Client: The target is a DUF433 domain-containing protein: MNAVNHDRIVLDPAILAGKPVIRGTRLSVEFIIGLLADGWSEAAIVENYSGMAHDDVLACRRQATTRKE
The starting antibody Fv is: VH: EVQLVESGAEVKKPGSSVKVSCKASGGTFSTYSYSWVRQAPGQGLEWMGRILPFIDTIRYAQKFQGRVTITADESTSTAYMELSSLRSEDTAVYYCARGPHLLDDNYREYWGQGTTVTVSS VL: QSALTQPASVSGSLGQSVTISCTGTSSGVGKLIDVSWYQQHPGKAPNLMIYDSTRASGVSNRFSGSKSGNTASLTISGLQAEDEADYYCSSISVILPLVFGGGTKLTVL

Here is the predicted structure of the unmutated complex.
């Protein structure tokens, strides 16, 4: 049984027209980066958005920087 | 060292527009969030909006939606705020501030010295 | 009226401590999320002192922030003349990205 170490960010055409989203949520990478740009701490995001973990926020930061490539 | 240098003071007539610039130095321009905050004489601070240039995402305070335009020019490391349909109550000092970095958990914030905009007939 | 309520003024004597309150709501625009505190001297830009109870770089340990329930507090110990300024709290909001309190003028006696 090896299903527990999937990428935290998924592209599903049925979810937000295929925008990168956090696995198990409908929260897009773009939305999370917007919260960080607004000054949200990672702790506050985890506390206020169901299904978010610290590593999910880190994954969003990484995904955002690969957009420039 | 980080500096935010804003454009000079402006005197405007009601109904016109003003565009304030904020030139940033120090660090990578596009990966920081840039906010605009104003303060009318004798009054408190009022958030207007922000831009994160790296992914070109912009957010405005509802009060200013439709009158404010925030932009950035990465080639000159400059953020801009334009406010249209000016009225006397728009007389204020307009600040730019550099906020959180896309990748850095250490929150630091730097402010420009402010741009005085006076709206009078 | 601001969604974050601060007293209009507070005063304290040199060497003493003063606490400035910032009261929000349990939900909505005034819910306290990552409360920050700014110091502003006359004619100057605001200066970030506290972000989410953490002192900003270079800020004296005489300044501390805390939050309990719907109230955040800035405490300034060992009051000095240069602490006389306006102080603003701010909070992040899901509805409005940043909300400022109305400001508190601190007078040092």
């Amino acid at each position: 049984m090896n299903a527990v170490n999937h990428d935290r960010i998924v592209l599903d055409p049925a979810i937000l027209a295929g925008k990168p989203v956090i696995r198990g949520t409908r929260l897009s990478v773009e939305f999370i980066i917007g919260l960080l740009a607004d000054g949200w701490s990672e702790a506050a995001i985890v506390e206020n958005y169901s299904g978010m973990a610290h590593d999910d926020v880190l994954a969003c930061r990484r995904q955002a920087t690969t957009r420039k490539e | 060292e980080v500096q935010l240098v804003e454009s000079g003071a402006e005197v405007k007539k009601p109904g016109s527009s003003v565009k304030v610039s904020c030139k940033a130095s120090g660090g990578t321009f596009s990966t920081y969030s840039y906010s605009w905050v104003r303060q009318a004489p004798g009054q408190g601070l009022e958030w207007m909006g922000r831009i994160l240039p790296f992914i070109d995402t912009i957010r405005y305070a509802q009060k200013f939606q439709g009158r404010v335009t925030i932009t950035a020019d990465e080639s000159t490391s400059t953020a801009y705020m334009e406010l249209s349909s000016l009225r006397s109550e728009d007389t204020a000092v307009y600040y730019c501030a550099r906020g959180p970095h896309l990748l850095d958990d250490n929150y630091r914030e730097y402010w420009g010295q402010g741009t005085t905009v006076t709206v009078s007939s | 009226q601001s969604a974050l309520t601060q007293p209009a003024s507070v005063s304290g004597s040199l060497g003493q401590s003063v606490t400035i309150s910032c009261t929000g709501t349990s939900s909505g625009v005034g819910k306290l999320i990552d409360v920050s505190w700014y110091q502003q001297h006359p004619g100057k830009a605001p200066n970030l002192m506290i972000y989410d109870s953490t002192r900003a770089s270079g800020v004296s340990n005489r300044f501390s922030g805390s939050k309990s329930g719907n109230t955040a507090s800035l405490t300034i110990s060992g009051l000095q003349a240069e602490d006389e300024a306006d102080y603003y709290c701010s909070s992040i909001s899901v509805i409005l990205p940043l909300v400022f309190g109305g400001g508190t003028k601190l007078t040092v006696l």

Consultant: All structures and binding effects here are computed predictions that experiments would have to confirm.

Client: Numbering each chain sequentially, does light I33M make this a weaker binder?

Consultant: Yes, it is predicted to be weaker. Light I33, in CDR-L1, rests against target W40, whereas methionine gives no reliable pose. A compact, branched side chain may suit that ring better than a long, flexible one. The start remains the incumbent.

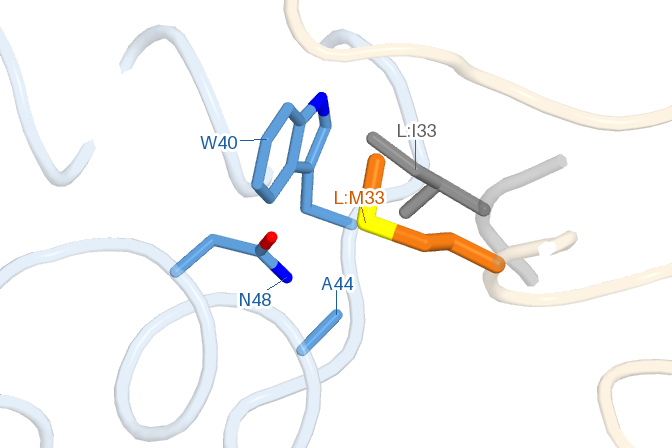
Light I33M near target W40, A44 and N48, with the old side chain gray, the new one orange and target residues blue. Only one of the repeated predictions is pictured each time, with dashes for its possible hydrogen bonds; only those that persist from model to model count as bonds in the text.

Client: In the model, does light I92L tighten or loosen the complex?

Consultant: It tightens the modelled complex and becomes the incumbent. In CDR-L3, isoleucine touches target G39 and W40, while leucine touches W40. A backbone hydrogen bond between heavy H101 and target R61 also disappears, so the contacts don't explain the gain.

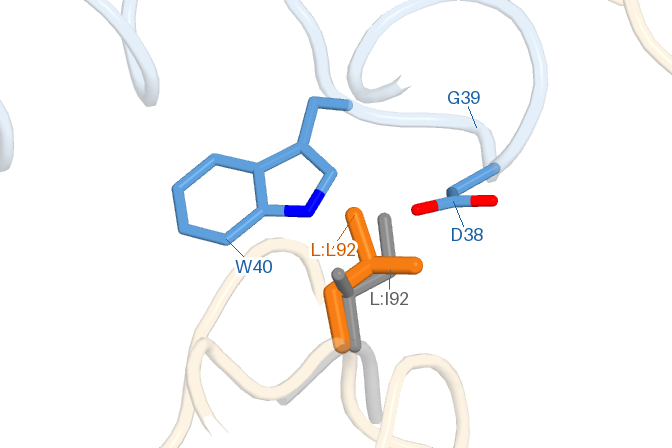
Light I92L beside target D38, G39 and W40.

Client: Would you classify binding with heavy R50Y as increased, decreased or unchanged?

Consultant: Decreased, by prediction. This CDR-H2 arginine forms a salt bridge with target D38 and a hydrogen bond to the backbone of target G34. Tyrosine hydrogen-bonds to D38, but giving up the charge pair and the backbone bond probably costs more than that returns.

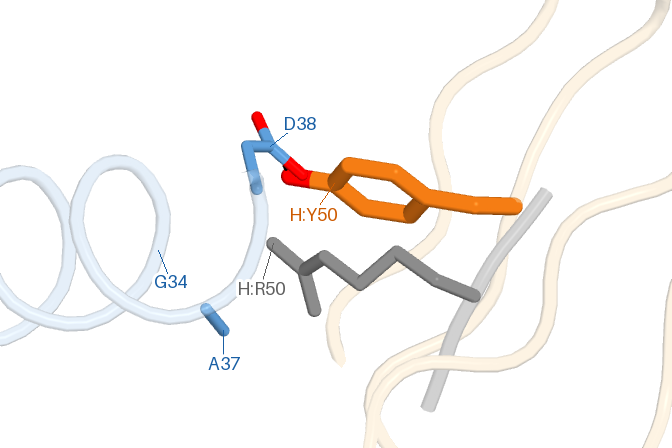
Heavy R50Y with target G34, A37 and D38.

Client: What is your best estimate: does light L92S strengthen, weaken or preserve binding?

Consultant: It weakens it greatly, by this estimate. Leucine lies against target W40, and the serine design cannot be placed with confidence. Serine is probably too small and polar to cover the ring.

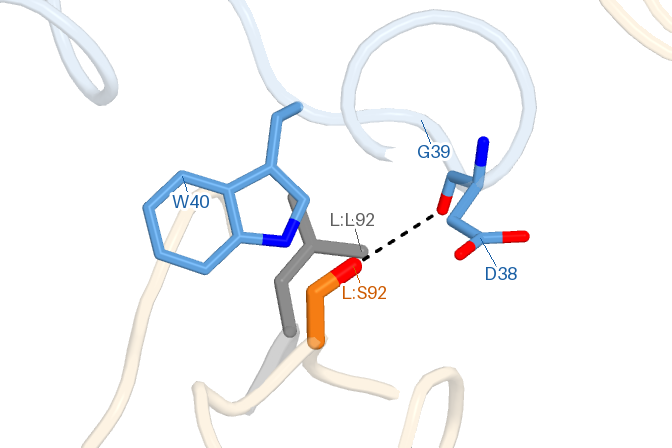
Light L92S beside target D38, G39 and W40.

Client: Might light L92V make it a weaker binder?

Consultant: Not weaker, about equivalent in the prediction, so leucine stays. Valine keeps target W40 and adds G39, while heavy P100 loses touch with target A37. A smaller branched hydrophobe apparently serves here too.

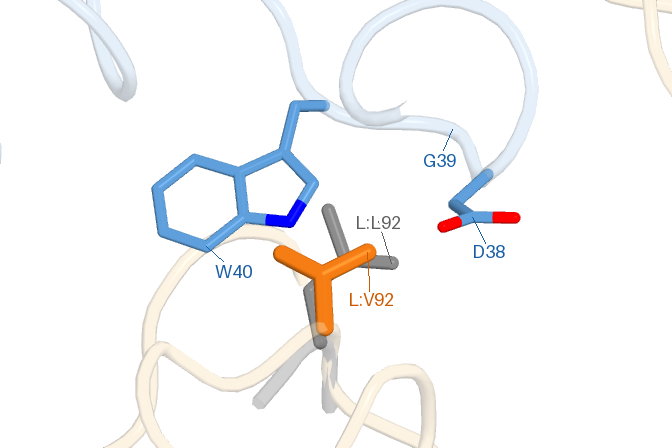
Light L92V with target D38, G39 and W40.

Client: Does heavy R50K tighten or loosen the complex?

Consultant: Neither; the modelled complex is about as tight, and arginine stays. Lysine keeps the salt bridge to target D38 but loses the packing there and the bond to target G34, while heavy L102 gains contact with target A37. Set beside tyrosine, this suggests that the positive charge matters most.

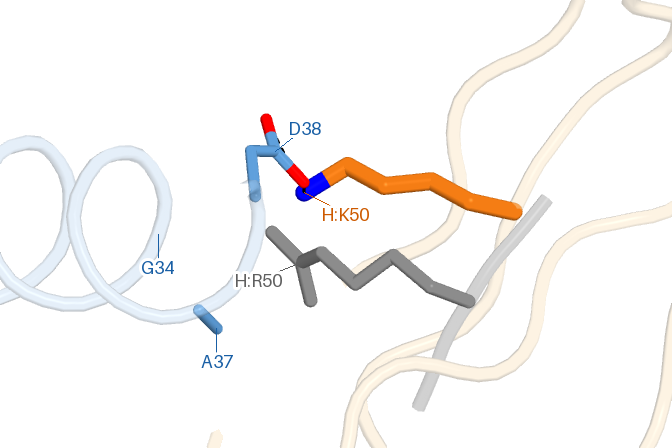
Heavy R50K near target G34, A37 and D38.

Client: How would you classify the effect of light L92Y on binding?

Consultant: Sharply decreased, in the model. Leucine's contact with target W40 gives way to an uncertain pose. Tyrosine may be too bulky for a site that accepts leucine, valine and isoleucine.

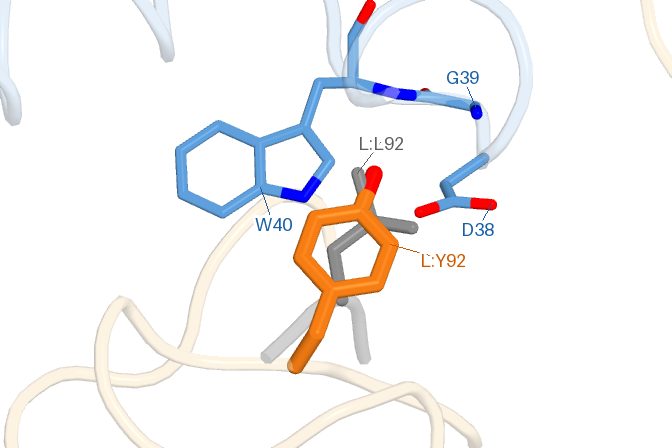
Light L92Y beside target D38, G39 and W40.

Client: Would you estimate that light I33Y strengthens, weakens or preserves binding?

Consultant: It weakens it severely, by this estimate. In the incumbent, light I33 nestles against target W40 and N48. Tyrosine yields no trustworthy pose, perhaps because its ring cannot fit there.

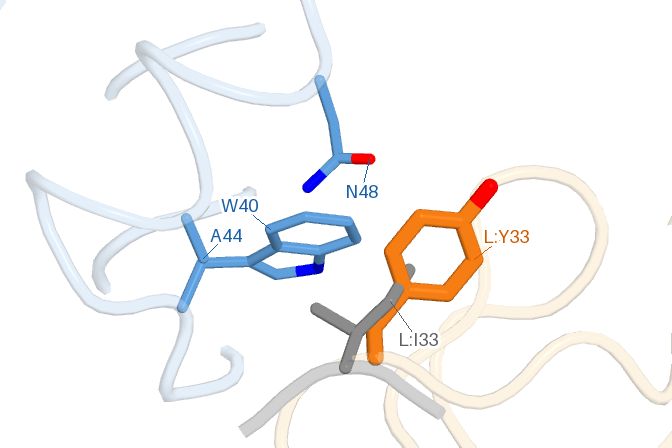
Light I33Y with target W40, A44 and N48.

Client: Does light I33M, now on the incumbent carrying light L92, make a weaker binder?

Consultant: Yes, far weaker, as predicted. Isoleucine contacts target W40 and N48, and methionine again leaves the pose unresolved. Losing in both backgrounds suggests that hydrophobicity without the matching shape is not enough.

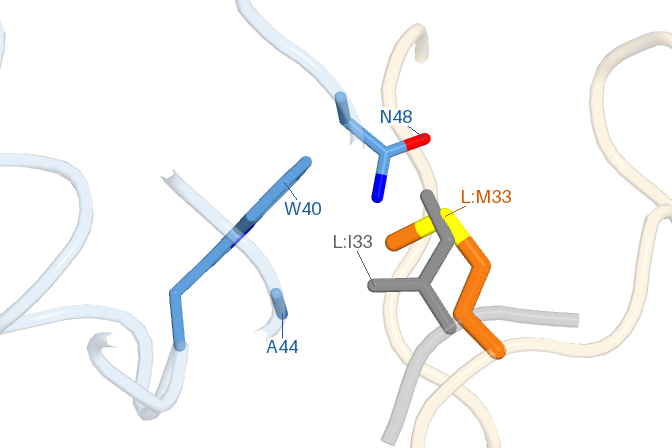
Light I33M near target W40, A44 and N48.

Client: Is the complex tighter or looser with heavy S33Y?

Consultant: Much looser, in the model. This small CDR-H1 serine sits against target A37, on a helix, and no dependable pose emerges with tyrosine. The helix probably comes too close to leave room for a ring.

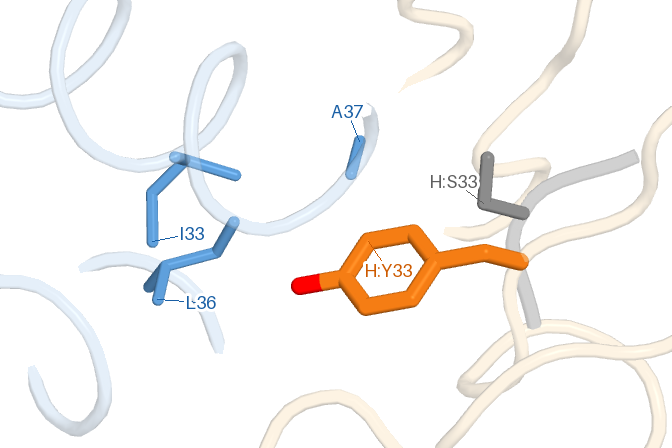
Heavy S33Y beside target I33, L36 and A37.

Client: Is binding increased, decreased or unchanged by heavy F54I?

Consultant: Increased, by prediction, and this design becomes the incumbent. The CDR-H2 phenylalanine leans on target K68, whereas isoleucine only grazes target A64, T65 and K68. A smaller side chain may settle more easily there, but the contacts alone don't account for the improvement.

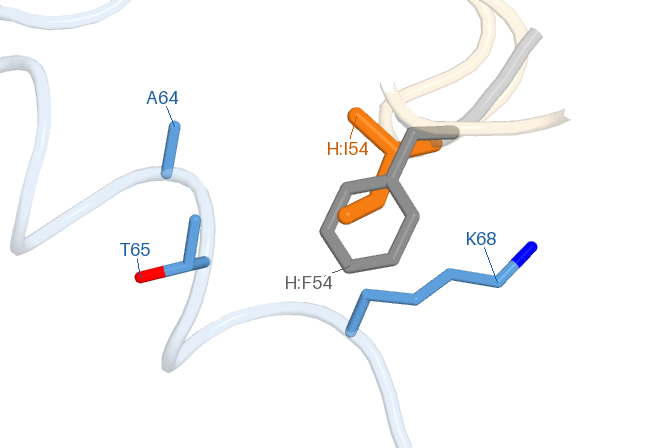
Heavy F54I with target A64, T65 and K68.

Client: Could you estimate what heavy L102E does to binding?

Consultant: It weakens it, by this estimate. The CDR-H3 leucine touches target A64 and makes a backbone hydrogen bond to target R61; glutamate loses both and meets target L36 instead. Contacts shift elsewhere too: heavy S33 loses its hydrogen bond to target A37, for example, and heavy I55 reaches target E30. A charge in this largely nonpolar patch may nudge the whole binder aside.

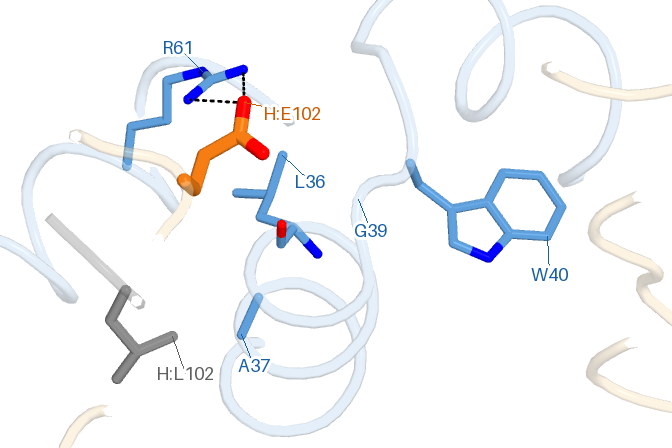
Heavy L102E, with the old binder laid onto the new pose, near target L36, A37 and R61.

Client: Would light I33D leave the binder weaker?

Consultant: Yes, it is predicted to be much weaker. Isoleucine covers target W40, while the aspartate design has no convincing pose. A carboxylate is probably a poor partner for that aromatic surface.

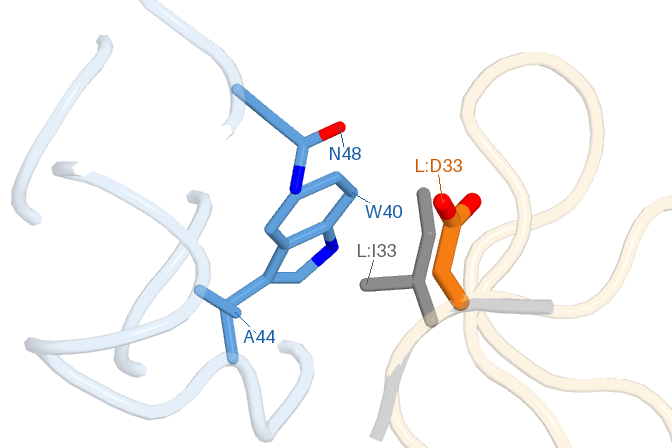
Light I33D beside target W40, A44 and N48.

Client: Does light P97Y tighten or loosen the modelled complex?

Consultant: Neither; predicted binding is similar, and the incumbent stands. Proline and tyrosine both merely brush target D38 from CDR-L3. Heavy R59 gains packing against D38, to no evident benefit.

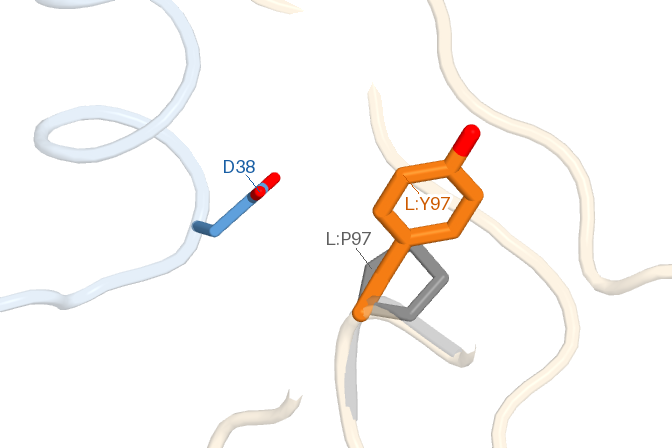
Light P97Y near target D38.

Client: And how would you classify light P97G?

Consultant: Predicted binding is increased, making this the incumbent. Glycine, like proline, scarcely reaches target D38, so the contacts offer no explanation. Its freer backbone might let the loop sit more comfortably.

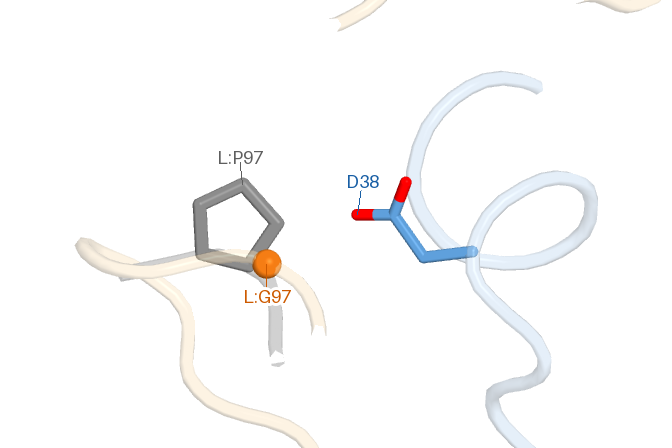
Light P97G near target D38.

Client: By your estimate, does heavy D105N strengthen, weaken or preserve binding?

Consultant: It roughly preserves it, by this estimate, and is not carried forward. This CDR-H3 aspartate lies near target E42, another negative charge. Asparagine removes that pairing and only skims target E42 and R61, so the repulsion seems to cost little.

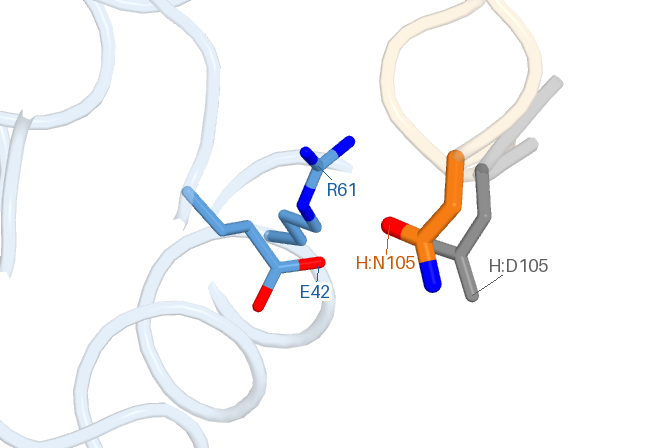
Heavy D105N with target E42 and R61.

Client: Does heavy D105K make a weaker binder?

Consultant: Not weaker, just comparable in the model, so aspartate stays. Lysine turns the like-charge pairing into a salt bridge with target E42. Such bridges often add little when exposed to water, which may be the case here.

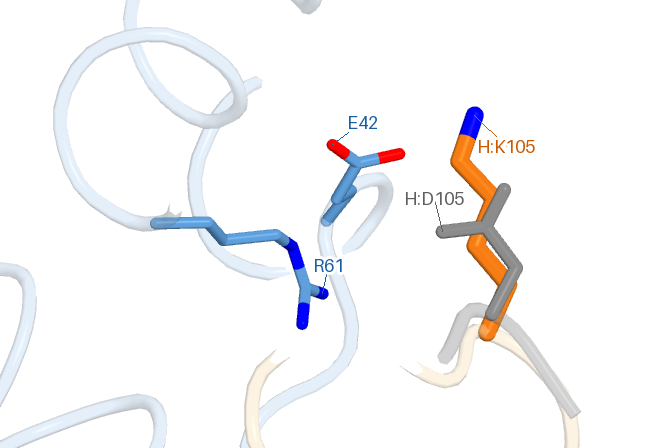
Heavy D105K with target E42 and R61.

Client: Does heavy L103E tighten or loosen the complex?

Consultant: Neither; modelled binding is much the same, and the incumbent holds. The CDR-H3 leucine lies along target R61, R62 and T65. Glutamate keeps only T65 but adds a hydrogen bond to it, which may offset the lost packing.

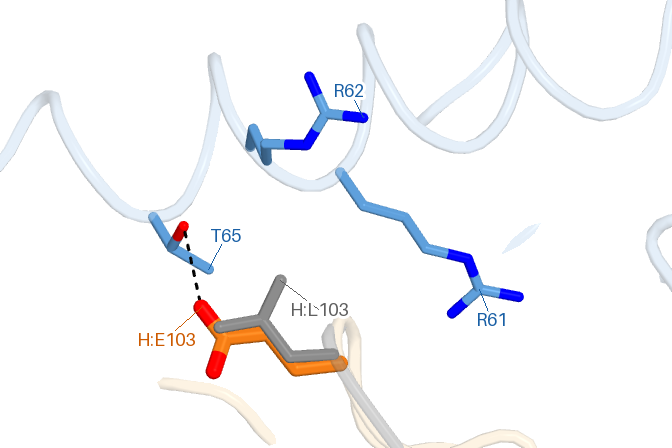
Heavy L103E beside target R61, R62 and T65.

Client: Which design is best overall?

Consultant: The one combining light I92L, heavy F54I and light P97G. It is predicted to bind far better than the start, with moderate confidence in its interface.
Its sequence is: VH: EVQLVESGAEVKKPGSSVKVSCKASGGTFSTYSYSWVRQAPGQGLEWMGRILPIIDTIRYAQKFQGRVTITADESTSTAYMELSSLRSEDTAVYYCARGPHLLDDNYREYWGQGTTVTVSS VL: QSALTQPASVSGSLGQSVTISCTGTSSGVGKLIDVSWYQQHPGKAPNLMIYDSTRASGVSNRFSGSKSGNTASLTISGLQAEDEADYYCSSLSVILGLVFGGGTKLTVL

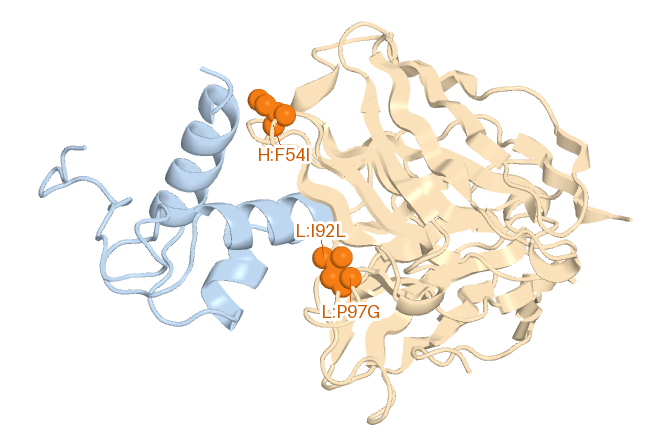
The whole final complex, with the target pale blue, the binder pale orange and side chains that differ from the start as orange spheres.

Client: What does this target want from a binder?

Consultant: The predictions favor branched aliphatic side chains around target W40: isoleucine at light 33, and leucine or valine at light 92. Along the target helix bearing A37 and D38, they favor a small serine at heavy 33 and a positive charge, arginine or lysine, at heavy 50. Leucine is preferred at heavy 102, where in the best design it meets target I33, A64 and T65. Isoleucine at heavy 54, which there rests on target T65 and K68, and glycine at light 97 also help, for less clear reasons.

Heavy 103 and 105 tolerate the mutations tried, but a new hydrogen bond or salt bridge there brings no clear predicted gain. The predictions disfavor tyrosine at heavy 33 or 50, glutamate at heavy 102, serine or tyrosine at light 92, and methionine, tyrosine or aspartate at light 33.